Minibinder variants against an ASCH domain-containing protein

The target is an ASCH domain-containing protein, or possibly a single domain of it, with this sequence: MAIHKLKIDSKYFDAVRKGFKTFEIRKNDRNFEVGDKLILQEYDREKQVCTGYELLAFVTYITNFAQKMDYVVMAIRVNRPKLNQ

Its site includes helical residues K11, Y12, A15 and K18, a loop from G19 to T22, and a largely hydrophobic strand surface bearing F23, I25, Y61, Y71, V73 and A75. Loop residues T63 to M69 and R80 complete it.

The starting binder is a helical minibinder of 93 residues: SKMFEKIVKSADKNLDIALEAAEKAKDEKQENQIKKEQQKEQAAFLNAMKKLSDMEKAGASKKAIEKEAKKIEKQRKKDLKKFKKEIEKILNQ

This is the structural model for those sequences.
């Protein structure tokens, strides 16, 4: 199991947090594997800084994307929605 | 390659439609209905990507994979129309 920190645009951060976005497509420059943890760091693209908010997600499935070398499509599950536990 | 980009863009478009609709939702029930529709679309997207990956693992030619990707892209255009209609029906409840 590995832990990966990934920057994500505020729009998509919110979409992941709320369950509207359940996958990530990333260059596989980190050897992503099923069971790895993703720390999704909210990034404000207008201000070009991380906001300080983060989400923990788990990689539940990966497809190697053969037509786009070096990219993977990762199904993710967000851990511990604090408001409705 | 170009068909892959179109397929990925279609998933982003479905997401954008769902997020915009969620802002218009009257209550949490409508928002959850929209979310369920979006999650079904994302499962379909993942399955389509899985099919293309499985074809490559099975030794399918690049030409055969591109043909399947084009077929998937066409089906996703049809599904986008249905998705928009379902979202509108939910918002009009």
């Amino acid at each position: 199991m590995a832990i990966h920190k990934l920057k994500i645009d505020s729009k998509y951060f919110d979409a992941v947090r709320k369950g509207f976005k359940t996958f990530e497509i990333r260059k596989n420059d980190r050897n992503f594997e099923v069971g790895d943890k993703l720390i999704l760091q909210e990034y404000d693209r207008e201000k070009q800084v991380c906001t300080g908010y983060e989400l923990l997600a788990f990689v539940t499935y990966i497809t190697n994307f053969a037509q786009k070398m070096d990219y993977v499509v990762m199904a993710i599950r967000v851990n511990r929605p604090k408001l409705n536990q | 390659s170009k068909m892959f980009e179109k397929i990925v863009k279609s998933a982003d478009k479905n997401l954008d439609i769902a997020l915009e609709a969620a802002e218009k939702a009257k209550d949490e029930k409508q928002e959850n209905q929209i979310k369920k529709e979006q999650q079904k679309e994302q499962a379909a997207f993942l399955n389509a990507m899985k099919k293309l990956s499985d074809m490559e693992k099975a030794g399918a030619s690049k030409k055969a994979i591109e043909k399947e990707a084009k077929k998937i892209e066409k089906q996703r255009k049809k599904d986008l129309k249905k998705f928009k209609k379902e979202i509108e029906k939910i918002l009009n409840q």

It meets the target through its first two helices. All structures and binding outcomes here are computed predictions, and none is an experimental measurement. Each trial is made from, and compared with, the current lead, meaning the best design so far.

Trial 1 changes A to I at position 22 in helix 1, where the alanine rests against target F20. The edit is predicted to impair binding and is dropped. The isoleucine still touches F20, but binder A18 loses that contact and binder Q42 stops packing against target T22. The branched side chain may be too bulky for the helix to sit as closely.

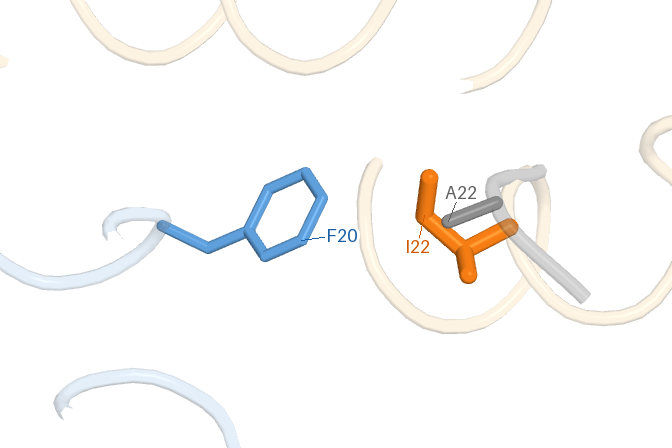
A to I at binder position 22 beside target F20, with the old side chain gray, the new one orange and the target residue blue. In every panel, a dashed line is a polar contact in that particular model; the discussion ignores those that don't recur across predictions.

Trial 2 combines F to N at position 4 with D to R at position 16. Binder F4 lies against target F65, and binder D16 forms a salt bridge with target K11. The pair is predicted to be tolerated, without gain, and the current lead stays. The asparagine touches target F65 and A66, while the arginine finds no lasting partner. The salt bridge appears dispensable, although the edits could offset each other.

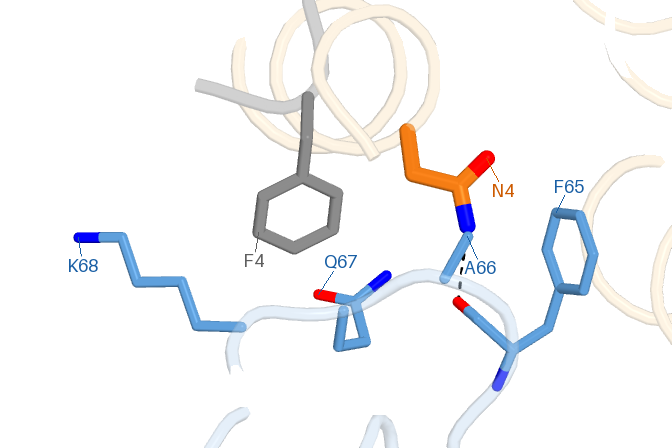
F to N at binder position 4, with target F65, A66, Q67 and K68.

Trial 3 changes K to R at position 35 and S to A at position 53, both in helix 2. The lysine hydrogen-bonds to the backbone of target K18 and lies along G19 and F20, while the serine only grazes target T63 and N64. Predicted affinity increases, and both edits are carried forward. The new residues keep the same partners, so the contacts do not explain the gain. Arginine's broader hydrogen-bonding group or alanine's preference for helices could contribute.

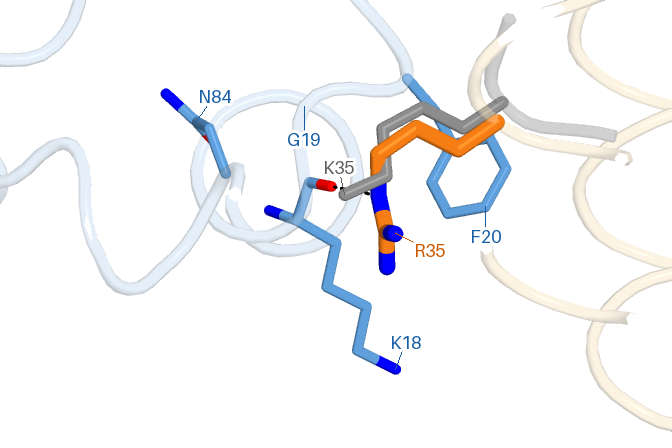
K to R at binder position 35, with target K18, G19, F20 and N84.

Trial 4 changes Q to F at position 38 and L to Y at position 46. The glutamine touches target F20 and hydrogen-bonds to its backbone, and the leucine sits against target A75. The variant scores far below the current lead. Binder F38 keeps the packing but cannot make the hydrogen bond. Binder Y46 trades target A75 for F23, Y61 and a hydrogen bond to T63, and binder K50 comes away from target Y61. The lost backbone bond, crowding by the tyrosine, or both may be responsible.

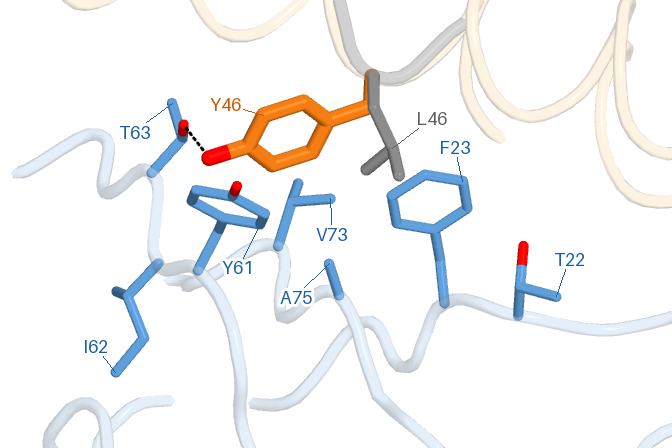
L to Y at binder position 46, with target residues including F23, Y61, T63 and A75.

Trial 5 changes D to N at position 12 in helix 1, where the aspartate just brushes target Y12. Predicted affinity is essentially unchanged, and the edit is not kept. The asparagine makes only glancing contact with target F23, and binder F45 gains contact with target V73. Removing the charge seems to do little while the side chain stays small and polar.

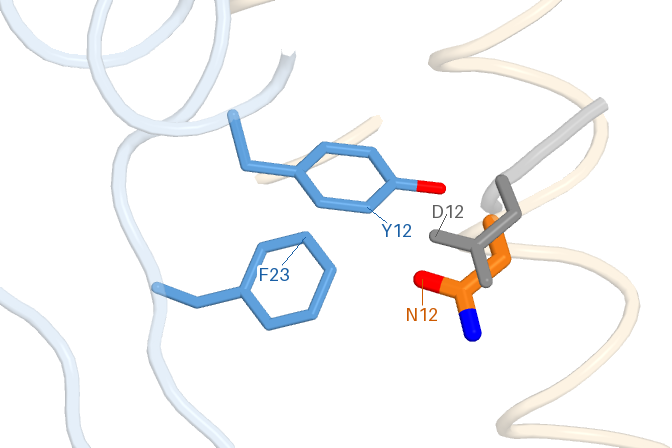
D to N at binder position 12, with target Y12 and F23.

Trial 6 pairs E to M at position 31 with E to S at position 66. Binder E31 scarcely reaches target F20, and binder E66, in helix 3, has no consistent target contact. The variant scores about level with the current lead, which stays. The methionine settles against F20 and the serine skims target Q67, but these contacts are probably too peripheral to matter much.

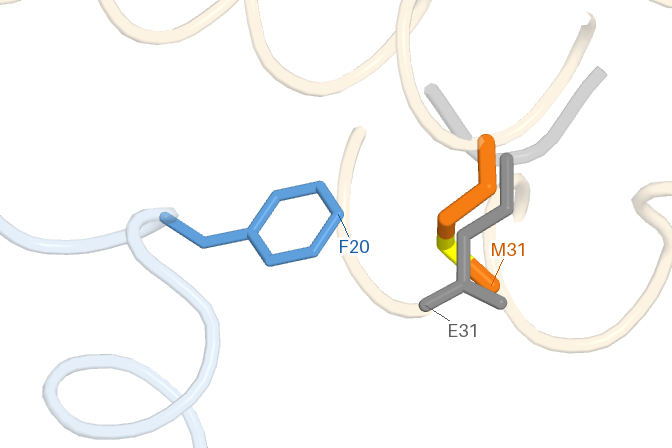
E to M at binder position 31, with target F20.

Trial 7 changes S to Y at position 1 and Q to M at position 38. The terminal serine has no stable partner on the target, whereas the glutamine bonds to the backbone of target F20. Together the edits are expected to reduce affinity sharply, and neither is kept. The tyrosine reaches target F65 and K68, and the methionine touches F20 without the hydrogen bond. As in trial 4, a nonpolar residue at 38 accompanies a large loss. This suggests that the glutamine matters, though neither trial isolates it.

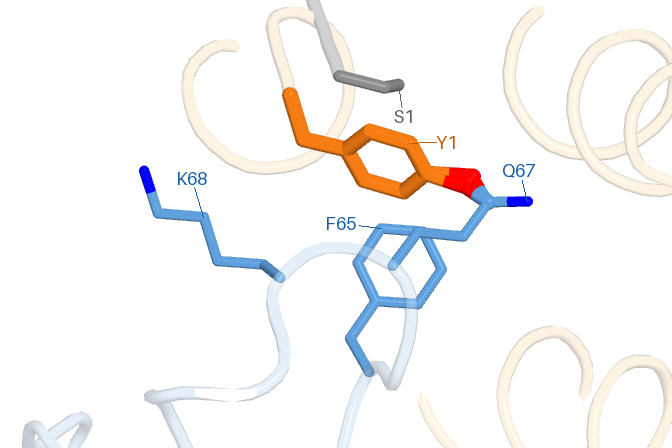
S to Y at binder position 1, with target F65, Q67 and K68.

Trial 8 changes V to R at position 8 and M to H at position 49. The valine packs against target I25, and the methionine lightly touches target T63 and V73. The combination is predicted to be damaging and is set aside. The arginine stays on I25, while the histidine contacts target T63, F65 and V73 and bonds to the F65 backbone. Binder F4 loses F65 as binder A53 and E56 gain it. Placing charged or polar groups on a hydrophobic surface may cost more than the added contacts return.

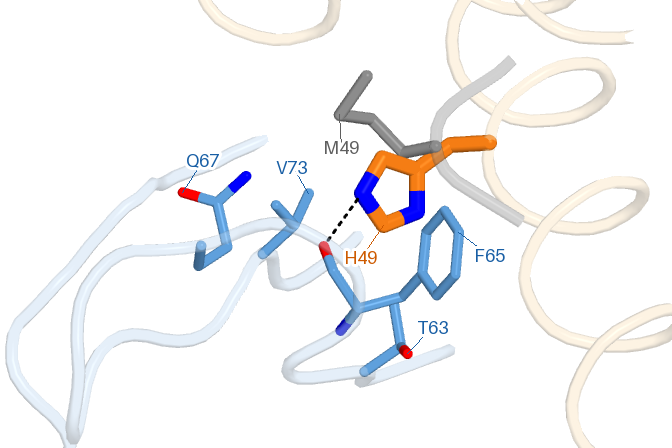
M to H at binder position 49, with target T63, F65, Q67 and V73.

Trial 9 changes F to Y at position 4 and K to Y at position 50, whose old side chains lie against target F65 and Y61 respectively. Predicted affinity decreases, so the current lead stands. Both tyrosines keep those partners, with binder Y4 adding target M69 and binder Y50 adding target T63. The contacts offer no clear reason for the decline.

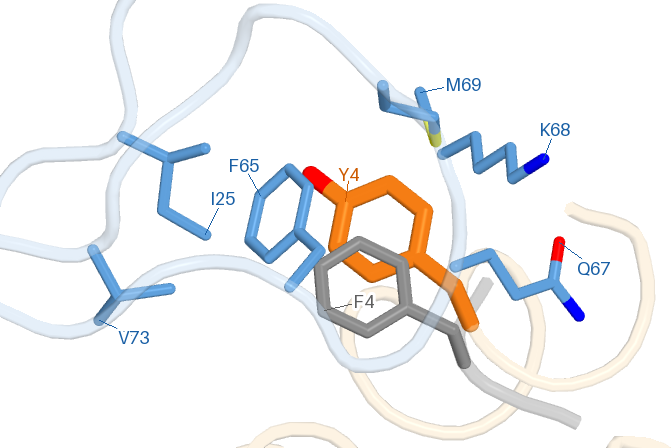
F to Y at binder position 4, with target residues including I25, F65, M69 and V73.

Trial 10 changes D to Y at position 12, replacing the aspartate that brushes target Y12. This edit is predicted to improve binding, and the variant becomes the current lead. The new ring packs against target Y12, K21 and F23. Elsewhere, binder D16 gains a hydrogen bond to target Y12, binder F4 reaches target V73, and target F20 gains binder E31 while losing binder A18. Since asparagine here made no difference, the benefit probably comes from filling space with a ring more than from removing a charge.

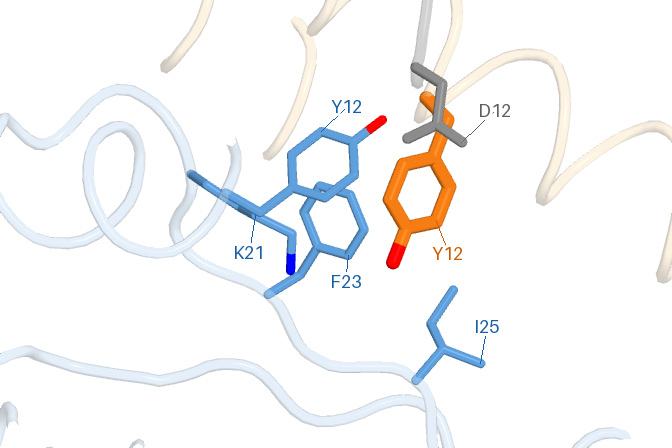
D to Y at binder position 12, with target Y12, K21, F23 and I25.

Trial 11 changes Q to D at position 42 and K to D at position 62. The glutamine lies along target K21, T22 and F23, hydrogen-bonding to the F20 and T22 backbones and the T22 side chain. The lysine, in helix 3, has no settled contact. The variant scores above the current lead and replaces it. Binder D42 keeps the bonds to target T22 and the packing on F23, but gives up F20 and K21. Binder D62 forms a salt bridge with target K68, while binder I65 loses target F65. The charge reversal at 62 is a plausible source of the gain, but neither edit is tested alone.

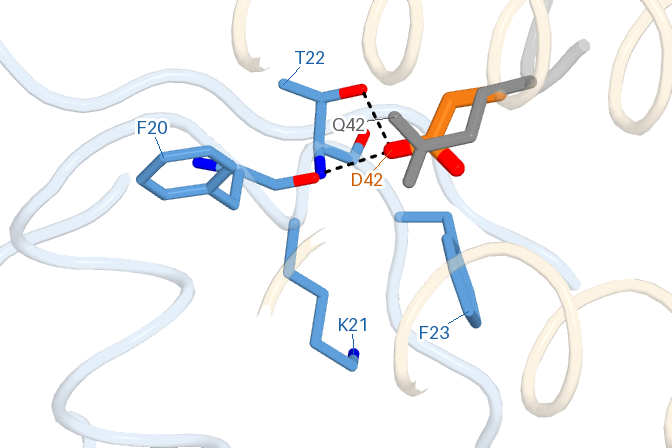
Q to D at binder position 42, with target F20, K21, T22 and F23.

Trial 12 changes E to D at position 56 in helix 2. The glutamate bonds to the backbone of target A66 and touches Q67 and K68. The edit is predicted to be tolerated but is not carried forward. The aspartate keeps the packing and bonds to the Q67 backbone instead, so this loop apparently accommodates either length of acid.

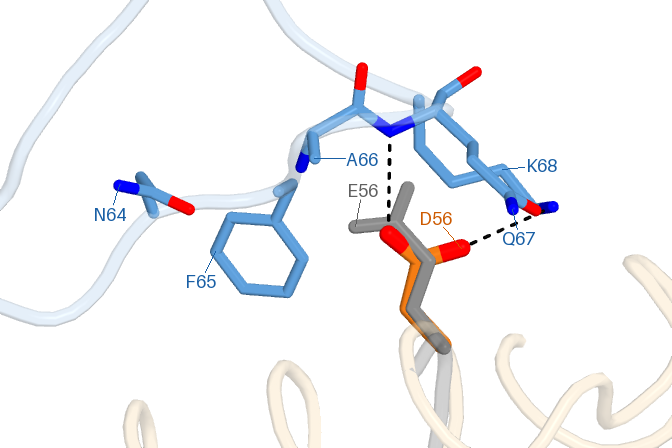
E to D at binder position 56, with target N64 through K68.

Trial 13 changes K to S at position 50, where the lysine leans on target Y61. Predicted binding holds about steady, and the current lead is retained. The serine still touches Y61 and adds a hydrogen bond to it, which may make up for its smaller surface.

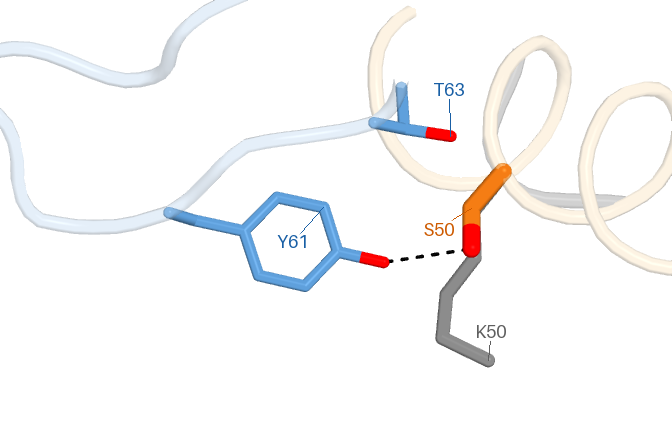
K to S at binder position 50, with target Y61 and T63.

Trial 14 changes F to Y at position 45 in helix 2, where the ring sits on target F23, I25 and V73. The edit is expected to reduce affinity and is dropped. The tyrosine has the same partners, but binder L52 loses target F65, while binder V8 and F4 gain target F65 and A66 respectively. The hydroxyl probably suits this nonpolar patch poorly and disturbs the nearby packing.

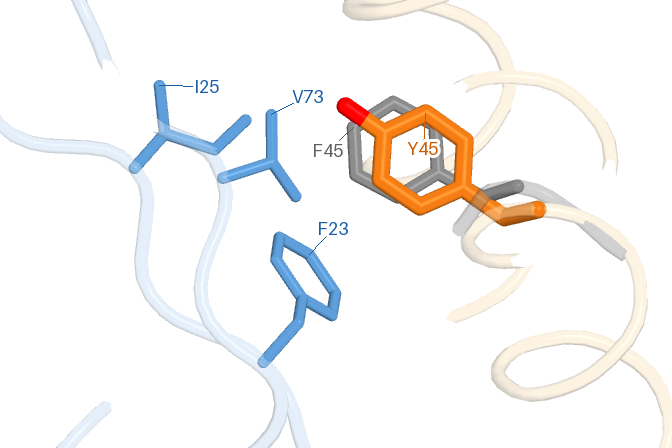
F to Y at binder position 45, with target F23, I25 and V73.

Trial 15 changes Y to F at position 12 and R to P at position 35. The tyrosine covers target Y12, K21 and F23. The arginine bonds to the backbone of target K18, touches G19 and F20, and lies near the like-charged R80. Predicted affinity decreases steeply, and the current lead stays. The variant cannot be placed reliably on the target, so its contacts are unknown. Proline is the likelier cause, because it disrupts helices and cannot supply arginine's hydrogen bond, but the edits are not separated.

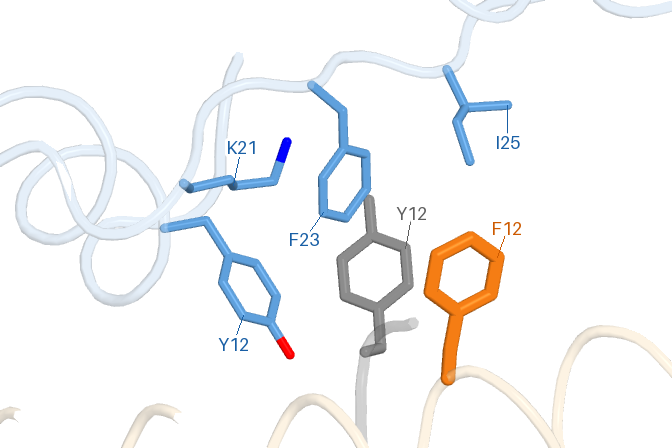
Y to F at binder position 12, with the variant laid onto the earlier design's pose beside target Y12, K21, F23 and I25.

Trial 16 combines F to Y at position 45 with L to E at position 52. The phenylalanine contacts target F23, I25 and V73, and the leucine rests on target F65. The pair is predicted to be severely damaging and is not kept. The glutamate still touches F65, as binder I7 now does, but the tyrosine has no stable hold on the target. The loss exceeds that in trial 14, suggesting that a charge against F65 adds a penalty of its own.

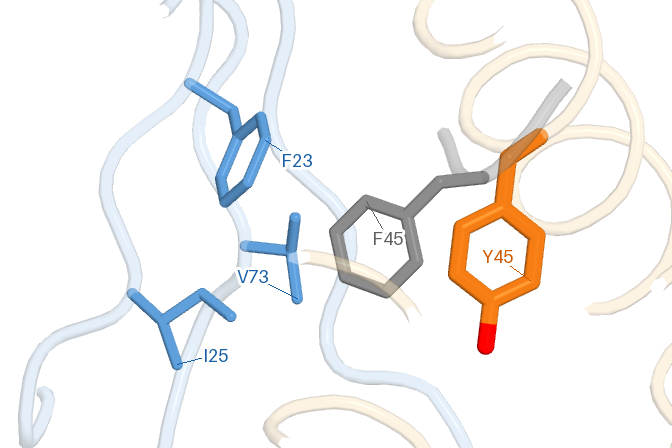
F to Y at binder position 45 in the paired variant, with target F23, I25 and V73.

The best design overall is the variant from trial 11, which scores far above the start and has a confidently predicted interface. It carries D to Y at position 12, K to R at 35, Q to D at 42, S to A at 53 and K to D at 62.

Its sequence is: SKMFEKIVKSAYKNLDIALEAAEKAKDEKQENQIRKEQQKEDAAFLNAMKKLADMEKAGASDKAIEKEAKKIEKQRKKDLKKFKKEIEKILNQ

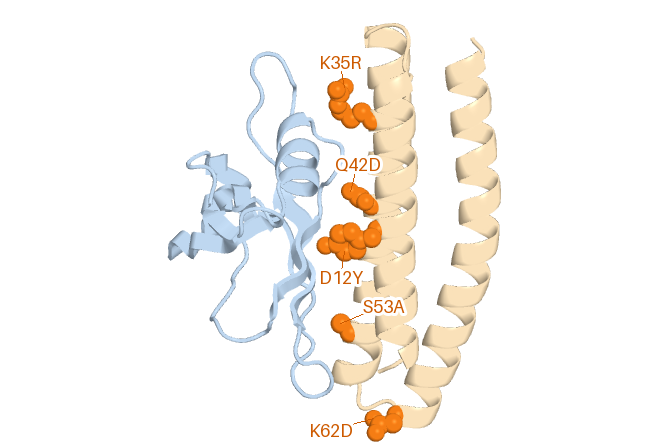
The final complex, with the target pale blue, the binder pale orange and side chains that differ from the start as orange spheres.

The predictions favor a binder that covers the target's strand surface and F65 with nonpolar side chains. Binder F45 sits on target F23, I25 and V73, supported by binder F4, V8, A11, L46, M49, L52 and A53. Tyrosine at binder position 12 extends this cover to target Y12 and K21, and is the only edit predicted to be advantageous on its own. Around target F20, the favored binder has leucines at 15 and 19, a small residue at 22 and glutamine at 38, although that glutamine only packs there in the final model.

The favored polar contacts run from binder R35, Q39 and D42 to the backbone of target K18, G19 and T22. At the other loop, either acid at binder position 56 bonds to the target backbone, and binder D62 faces target K68. Binder positions 16, 31 and 66 appear more permissive, and 50 accepts serine. The predictions disfavor isoleucine at 22 and a ring hydroxyl at 45. On the less certain evidence of paired edits, they also argue against nonpolar replacements at 38, a large ring at 46, proline at 35, and charged or polar groups at 8, 49 and 52.